Mutating an antibody against a phage tail assembly protein

The target was a phage tail assembly protein: MQTITLNNPITVDGISVSELSMREPTVGDMLAIECVEGEARKEVALAANLTSMPREVIEKLLIKDYVKIQKVLRDFLLPSEQRT

The starting antibody Fv, numbered sequentially along each chain, was: VH: EVQLLESGGGLVQPGGSLRLSCAASGFTDSSGAMSWVRQAPGKGLEWVSSILGSFNWTYYADSVKGRFTISRDNSKNTLYLQMNSLRAEDTAVYYCARYIKYKDEGNYYMIVWGQGTTVTVSS VL: QAVLTQPASLSASPGASASLTCTLRSGFDIEDFDVYWYQQKPGSPPQYLLRYDSDSDKQQGSGVPSRFSGSKDASANAGILLISGLQSEDEADYYCMIMQLWTFVFGGGTKLTVL

Modelled complex:
């Protein structure tokens, strides 16, 4: 679980959201978004599932806050290499 | 060490096709992210395409979308770039690249580059 | 799409320091990106120098002299490559790079001349 602090809080059902918590994806999470058309839409769908937010909430983020989500996704999705 | 070796470059006429290969070795997981980056003569570096091997998420620069196809054979640790409808502006050295994250530190280290393969599109 | 801008050229004397800037255009904050630096000499592929995110999250490339260092200038929204104790062999093209998920964004490169 990694915490993402938004520079530009969003309002969800009258509540200000300034933080998102993103869990590490499972194989099931990746399968759940496989049928989504388009890589950008797949990213948003995955981020919504991993933060337990409606997709529309992720879509409200300013792009400069969304890049923070992308950094966490890259860390989760990139396999670690064994040194030597 | 991670090693990347590109091949398949050559001289081709406009409208032609060419397939580049990148043989990769020296890492424990063959499913990571790999990319193609090109450099036209006398110009800077331009990202072309990326693939996340485990899930076949593919990304393309606008300049090549619809003409180039990135793919990967994880069983052979080989990255491919199928280039169709080639134009003179596609003339460049094409580099294979891999993003490296080492397990024991949890940190991202670097982007590792191959030596490049030259594509010349000329009449 | 993010855009990185580098000055086209820079000159400095042997033994001096050079500060190479890599400015991220508006709409994005440099603080949110790892900044990667590459050196390229004529006829050769680019060579990885270092990555900088913060003083506690950075990495020097293997065999890269400690006189190469990275930093960020948040007020200028820029990554910085500092080369101290300049040597004639440091004459090269220098590229900065950031990643947006799996796409690379390169600066246009700076030609460093050591005279």
């Amino acid at each position: 679980m990694q915490t993402i602090t938004l520079n530009n809080p969003i309002t969800v059902d009258g509540i200000s959201v300034s933080e998102l918590s993103m869990r590490e994806p499972t194989v099931g999470d990746m399968l759940a978004i496989e049928c989504v058309e388009g890589e950008a839409r797949k990213e948003v769908a995955l981020a919504a599932n991993l933060t337990s937010m409606p997709r529309e909430v992720i879509e409200k983020l300013l792009i400069k806050d969304y890049v923070k989500i992308q950094k966490v996704l890259r860390d989760f999705l990139l396999p670690s290499e064994q040194r030597t | 060490e991670v090693q990347l070796l590109e091949s398949g470059g050559g001289l081709v006429q406009p409208g032609g096709s060419l397939r580049l290969s990148c043989a990769a070795s020296g890492f424990t997981d063959s499913s990571g992210a790999m990319s193609w980056v090109r450099q036209a003569p006398g110009k800077g570096l331009e990202w072309v395409s990326s693939i996340l091997g485990s899930f076949n998420w593919t990304y393309y620069a606008d300049s090549v979308k619809g003409r180039f196809t990135i793919s990967r054979d994880n069983s052979k640790n080989t990255l491919y770039l199928q280039m169709n409808s080639l134009r003179a502006e596609d003339t460049a050295v094409y580099y294979c690249a891999r993003y490296i994250k080492y397990k024991d530190e949890g940190n991202y280290y670097m982007i590792v580059w191959g030596q490049g393969t030259t594509v010349t599109v000329s009449s | 799409q993010a855009v990185l801008t580098q000055p086209a050229s820079l000159s400095a004397s042997p033994g001096a320091s050079a500060s190479l800037t890599c400015t991220l255009r508006s709409g994005f904050d440099i603080e949110d990106f790892d900044v990667y630096w590459y050196q390229q000499k004529p006829g050769s592929p680019p060579q990885y120098l270092l990555r900088y995110d913060s003083d506690s999250d950075k990495q020097q490339g293997s065999g890269v002299p400690s006189r190469f260092s990275g930093s960020k200038d948040a007020s200028a929204n820029a990554g910085i490559l500092l080369i101290s104790g300049l040597q004639s062999e440091d004459e090269a093209d220098y590229y900065c790079m950031i990643m947006q998920l799996w796409t690379f964004v390169f600066g246009g490169g700076t030609k460093l001349t050591v005279l």

All structures and outcomes here were predicted by a structural model, and none was verified by measurement.

The first candidate carried heavy Y102D, and computed binding went down. The tyrosine, in CDR-H3, had rested against target Glu81, Gln82 and Arg83. Aspartate formed a salt bridge with the arginine but reached nothing else, suggesting that the ring's broad coverage was worth more than a charge pair. The starting design remained the running best.

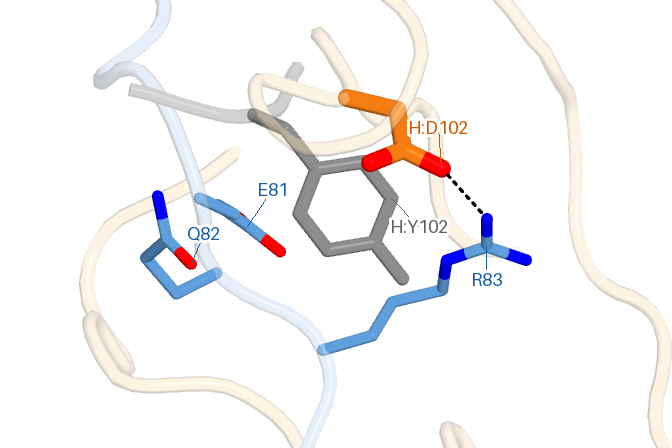
Heavy Y102D beside target Glu81, Gln82 and Arg83, with the old side chain gray, the new one orange and target residues blue. Here and below, any dashes link polar atoms that lie close in one sampled model; the discussion ignores those that don't recur across predictions.

Heavy N107F left predicted binding about the same. This CDR-H3 asparagine had no stable contact with the target. Phenylalanine just grazed target Ser80 while heavy Lys103 lost its packing there, apparently an even trade. The mutation was not kept.

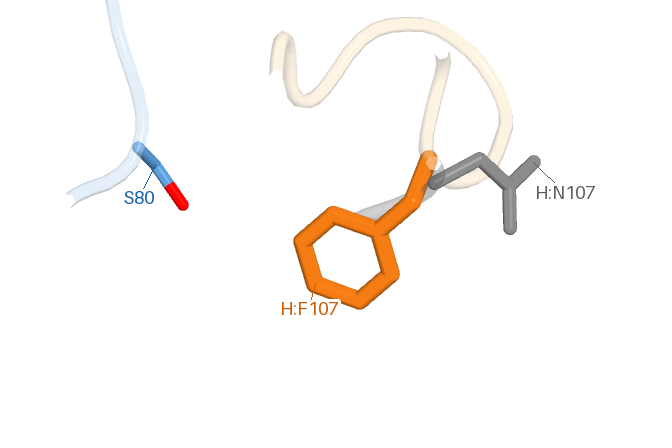
Heavy N107F with target Ser80.

With heavy F27I + heavy Y109F + light D32L, predicted binding was far weaker. Heavy Phe109 settled against target Arg74, Asp75 and Leu78, but heavy Ile27 hardly reached target Glu81. In CDR-L1, light Leu32 met target Lys64 and Val67 instead of Lys68, and light Phe28 came away from target Ile63 and Val67. Light Asp34 also lost its salt bridge to target Arg74. The losses probably outweighed the new packing, and the set was dropped.

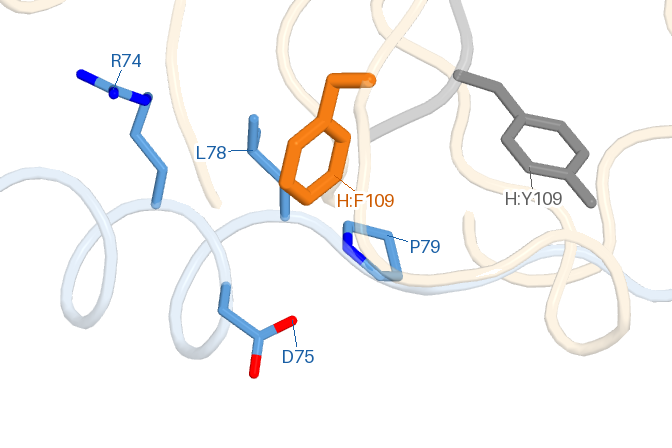
Heavy Y109F with target Arg74, Asp75, Leu78 and Pro79, the old binder overlaid on the new pose.

Heavy D29S + heavy I100M + light L101F was predicted to bind better and became the running best. Heavy Ser29, in CDR-H1, stayed against target Pro79 and added a backbone hydrogen bond to target Glu81, perhaps helped by the removal of a like charge. Heavy Met100 touched that glutamate as isoleucine had. In CDR-L3, light Phe101 kept leucine's contacts with target Glu43, Gln70, Leu73 and Arg74 and gained a backbone hydrogen bond to the arginine. Since the mutations came together, none could be credited alone.

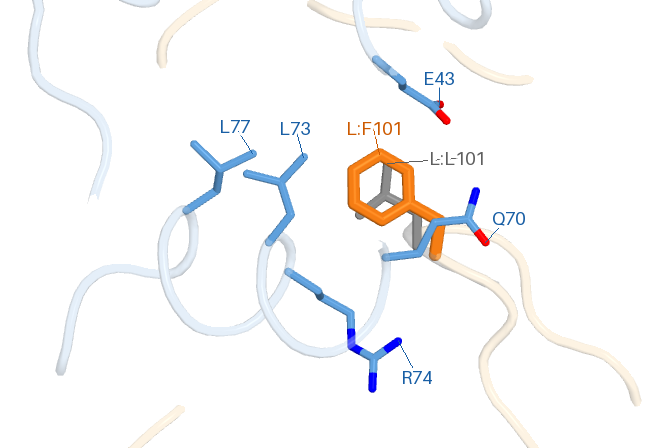
Light L101F among target Glu43, Gln70, Leu73, Arg74 and Leu77.

Light F28D sent computed binding sharply down and was discarded. The CDR-L1 phenylalanine had covered Ile63 and Val67 on a target helix, whereas aspartate only brushed the isoleucine. A short, charged side chain was probably a poor partner for this hydrophobic patch. Farther away, heavy Tyr59 lost its hydrogen bond to target Glu43.

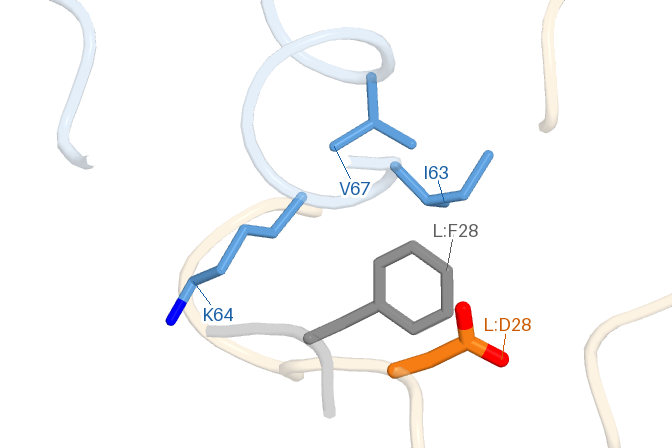
Light F28D with target Ile63, Lys64 and Val67.

Heavy L52I made no appreciable difference to predicted binding and was not adopted. The CDR-H2 leucine had touched target Leu77, while the differently branched isoleucine made no lasting contact. That interaction therefore seemed to contribute little.

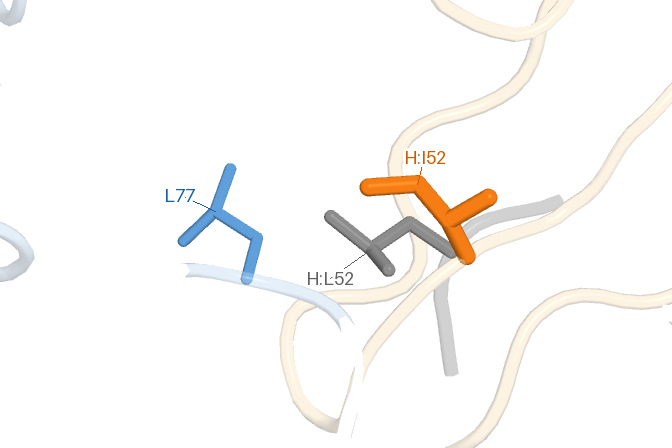
Heavy L52I with target Leu77.

The candidate with heavy F55M + light F28Y + light D32K was predicted to bind far worse. It could not be placed reliably on the target, so its contacts were unknown. Previously, heavy Phe55 had met target Met30, light Phe28 had covered the hydrophobic patch, and light Asp32 had formed a salt bridge with target Lys68. Putting lysine opposite lysine was one plausible cause of the drop. The running best stood.

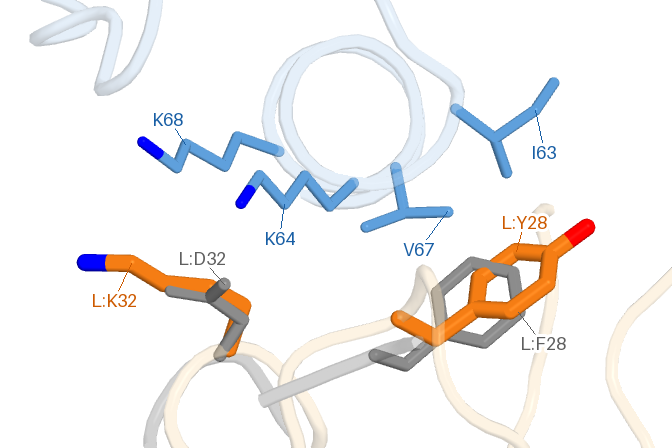
Light D32K + light F28Y with target Ile63, Lys64, Val67 and Lys68.

For heavy S29K + heavy K101H + light D53R, computed binding fell steeply. Heavy Lys101 had formed a salt bridge with target Asp75 and hydrogen bonds to the backbone of target Asp75 and Leu78. Histidine, shorter and mostly neutral, touched these residues without those bonds. Light Arg53 replaced a salt bridge to target Lys71 with contact between like charges, and heavy Lys29 lacked serine's backbone bond to target Glu81. Any of these changes could have hurt, and none was kept.

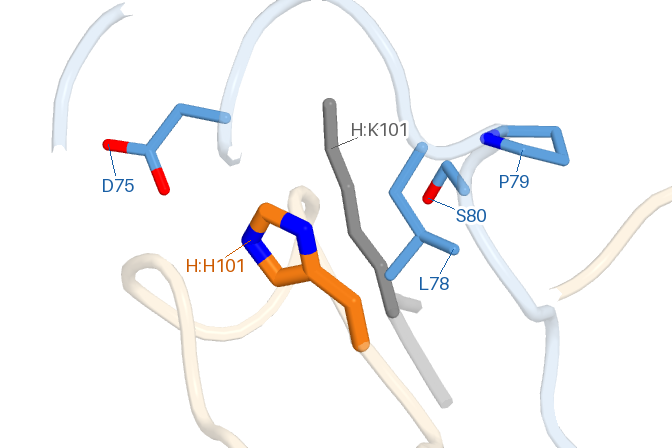
Heavy K101H with target Asp75, Leu78, Pro79 and Ser80.

Heavy G32L + heavy Y59S + heavy Y102F gave much weaker predicted binding and was set aside. Heavy Leu32 made fuller contact with target Pro79 than glycine had. However, heavy Ser59 lost tyrosine's hydrogen bond to target Glu43, heavy Phe102 no longer touched target Gln82, and heavy Thr28 lost hydrogen bonds to target Glu81 and Gln82. Removing the tyrosine hydroxyls may have mattered, as may crowding CDR-H1 with leucine.

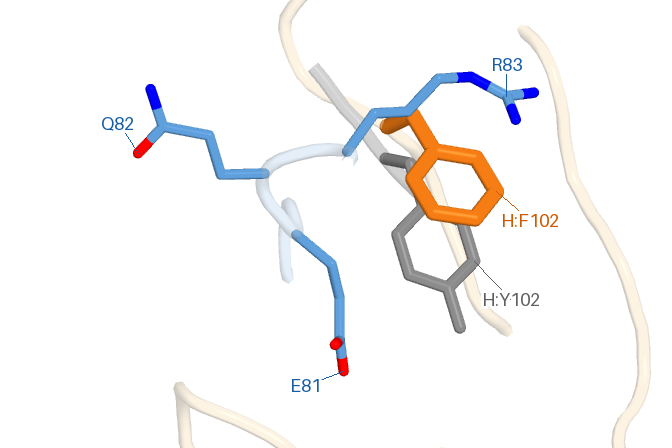
Heavy Y102F with target Glu81, Gln82 and Arg83.

With heavy M100R, computed binding went down, so methionine stayed. Arginine turned a packing contact with target Glu81 into a salt bridge, but heavy Thr28 lost its hydrogen bonds to that glutamate and to the backbone of target Gln82. The new charge seemed to compete for a residue that already had good partners.

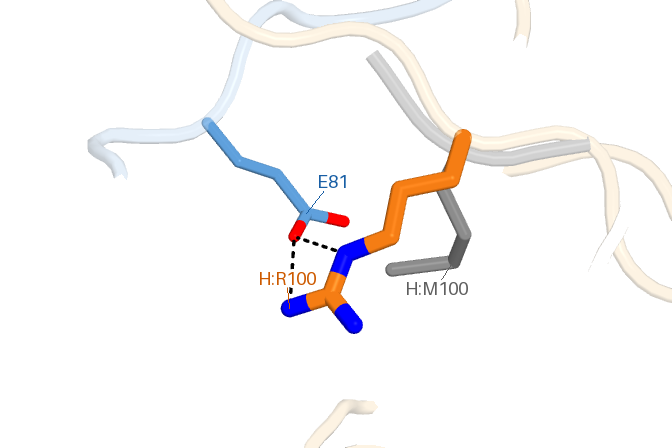
Heavy M100R with target Glu81.

After heavy Y108K, predicted binding was essentially unchanged, and the running best stood. The CDR-H3 tyrosine had leaned on target Arg83, while lysine found no steady partner. Heavy Lys103 gained a backbone hydrogen bond with target Glu81, so the lost contact was probably either minor or offset.

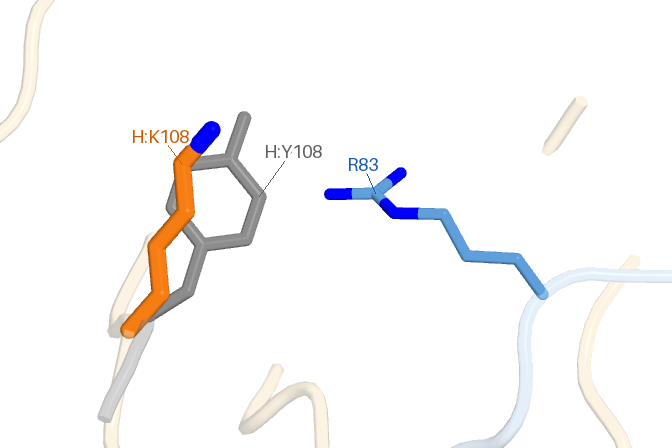
Heavy Y108K with target Arg83.

Heavy N107F was tried again on the current running best, and computed binding went up, so it was carried forward. Asparagine had only skimmed target Asp75, whereas phenylalanine sat against target Ser80, more fully than on its earlier attempt. Heavy Lys103 gained its backbone bond with target Glu81, though that had also appeared in candidates that did not improve. The intervening mutations may have positioned CDR-H3 to make better use of the ring.

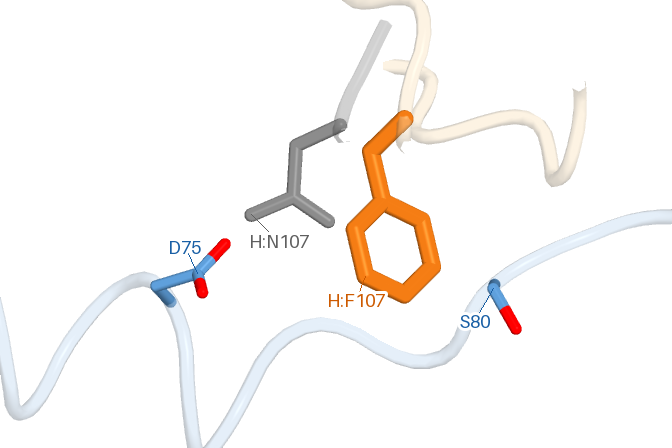
Heavy N107F with target Asp75 and Ser80.

Heavy Y102D was also repeated, and it was predicted to bind worse than the new running best. Aspartate again gained a salt bridge to target Arg83 and gave up target Glu81, to which heavy Thr28 also lost its hydrogen bonds. New contacts toward the target's C-terminus apparently did not compensate, and tyrosine stayed.

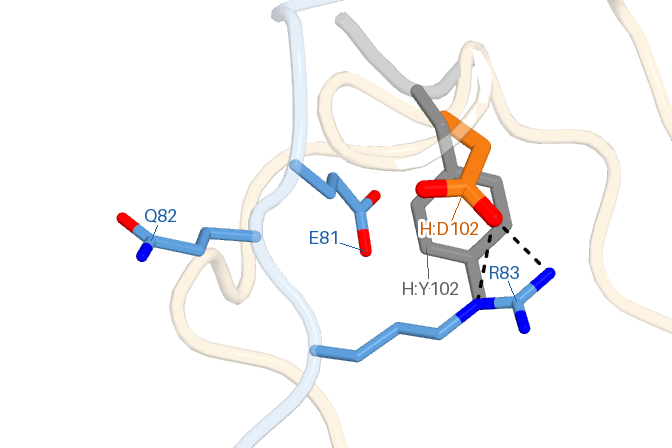
Heavy Y102D with target Glu81, Gln82 and Arg83.

Heavy M110S weakened predicted binding and was dropped. Neither side chain made steady contact with the target, yet heavy Lys101 and Phe107 came off target Ser80, and heavy Lys103 lost its backbone bond with target Glu81. The methionine may have supported the shape of CDR-H3 from behind.

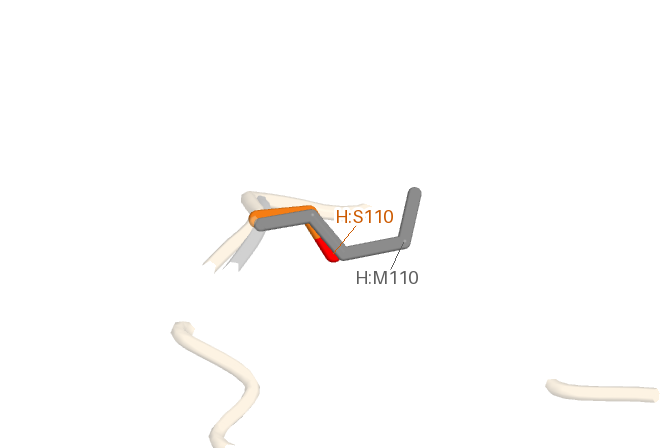
Heavy M110S, with no target residue near enough to draw.

Combining heavy Y59N + heavy D104E + light M99T drove computed binding far down. Heavy Asn59, in CDR-H2, scarcely reached target Glu39 and lacked tyrosine's hydrogen bond to target Glu43. Light Thr99 lost methionine's backbone bond and most of its packing with target Arg74, while heavy Glu104 preserved the salt bridge to target Arg83. The shortened side chains were the likelier culprits, though heavy Lys101 also lost its salt bridge to target Asp75. Nothing was carried forward.

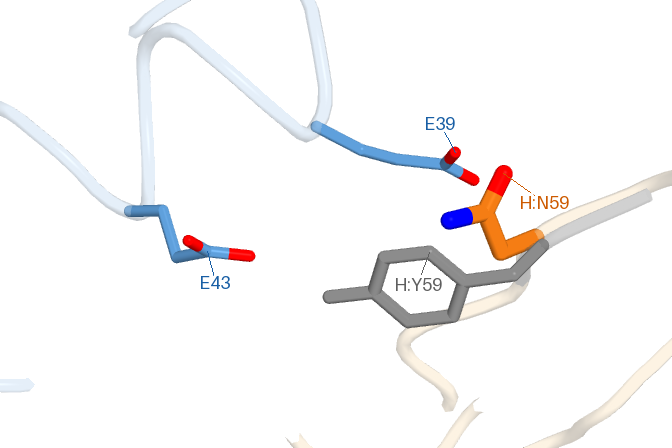
Heavy Y59N with target Glu39 and Glu43.

Heavy Y102D + heavy G106K + light M99L was predicted to bind far worse and was rejected. Heavy Asp102 traded tyrosine's packing for a salt bridge to target Arg83, while heavy Asp104 lost its own bridge to that arginine. Heavy Lys106, like the glycine before it, made no stable contact. Light Leu99 still touched target Arg74 but without the backbone bond. Heavy Y102D had been unfavorable alone, so it probably explained part of the drop.

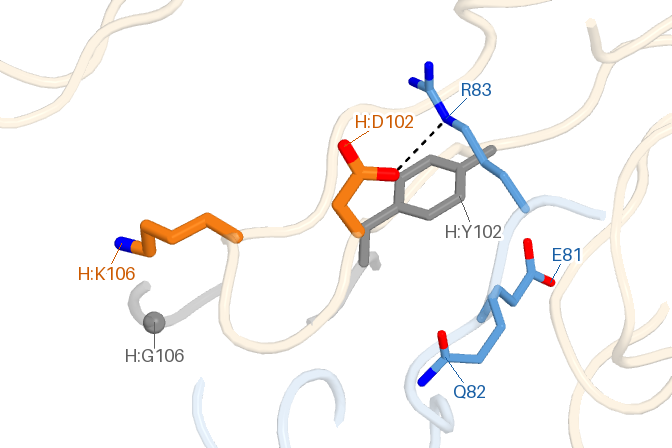
Heavy Y102D + heavy G106K with target Glu81, Gln82 and Arg83.

The best design overall carried heavy D29S + heavy I100M + heavy N107F + light L101F, with a confidently modelled interface and far stronger predicted binding than the start. Its sequence was: VH: EVQLLESGGGLVQPGGSLRLSCAASGFTSSSGAMSWVRQAPGKGLEWVSSILGSFNWTYYADSVKGRFTISRDNSKNTLYLQMNSLRAEDTAVYYCARYMKYKDEGFYYMIVWGQGTTVTVSS VL: QAVLTQPASLSASPGASASLTCTLRSGFDIEDFDVYWYQQKPGSPPQYLLRYDSDSDKQQGSGVPSRFSGSKDASANAGILLISGLQSEDEADYYCMIMQFWTFVFGGGTKLTVL

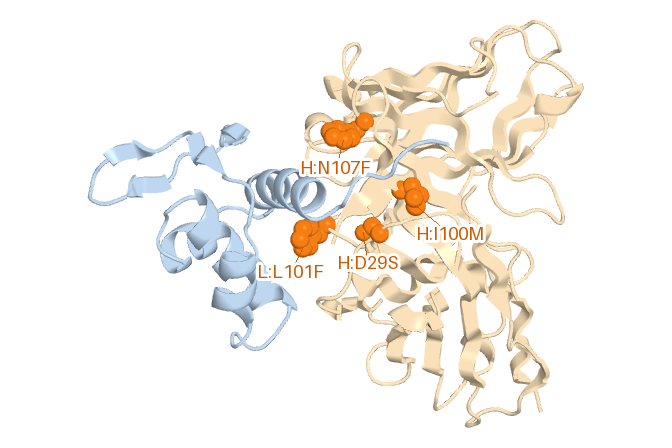
The whole final complex, with the target pale blue, the binder pale orange and the side chains changed from the start as orange spheres.

The predictions favored a binder that held the target's loop from Leu78 to Arg83 through packing and hydrogen bonds, especially around target Glu81. That meant small polar residues at heavy Thr28 and Ser29, a long positive side chain at heavy Lys101 for target Asp75, and a ring at heavy Tyr102. Heavy Phe107 helped once heavy Ser29, heavy Met100 and light Phe101 were present. Along the target's helices, the favored design placed hydrophobic light Phe28 on target Ile63 and Val67, long heavy Tyr59 by target Glu39 and Glu43, bulky light Met99 and Phe101 around target Arg74, and acidic light Asp32 and Asp53 by target Lys68 and Lys71. Many of these preferences rested only on combined mutations.

The clearest things to avoid, by these predictions, were aspartate in place of the rings at light 28 or heavy 102, arginine at heavy 100, and serine in place of heavy Met110. New salt bridges to the target's loop did not pay when they cost existing packing and hydrogen bonds.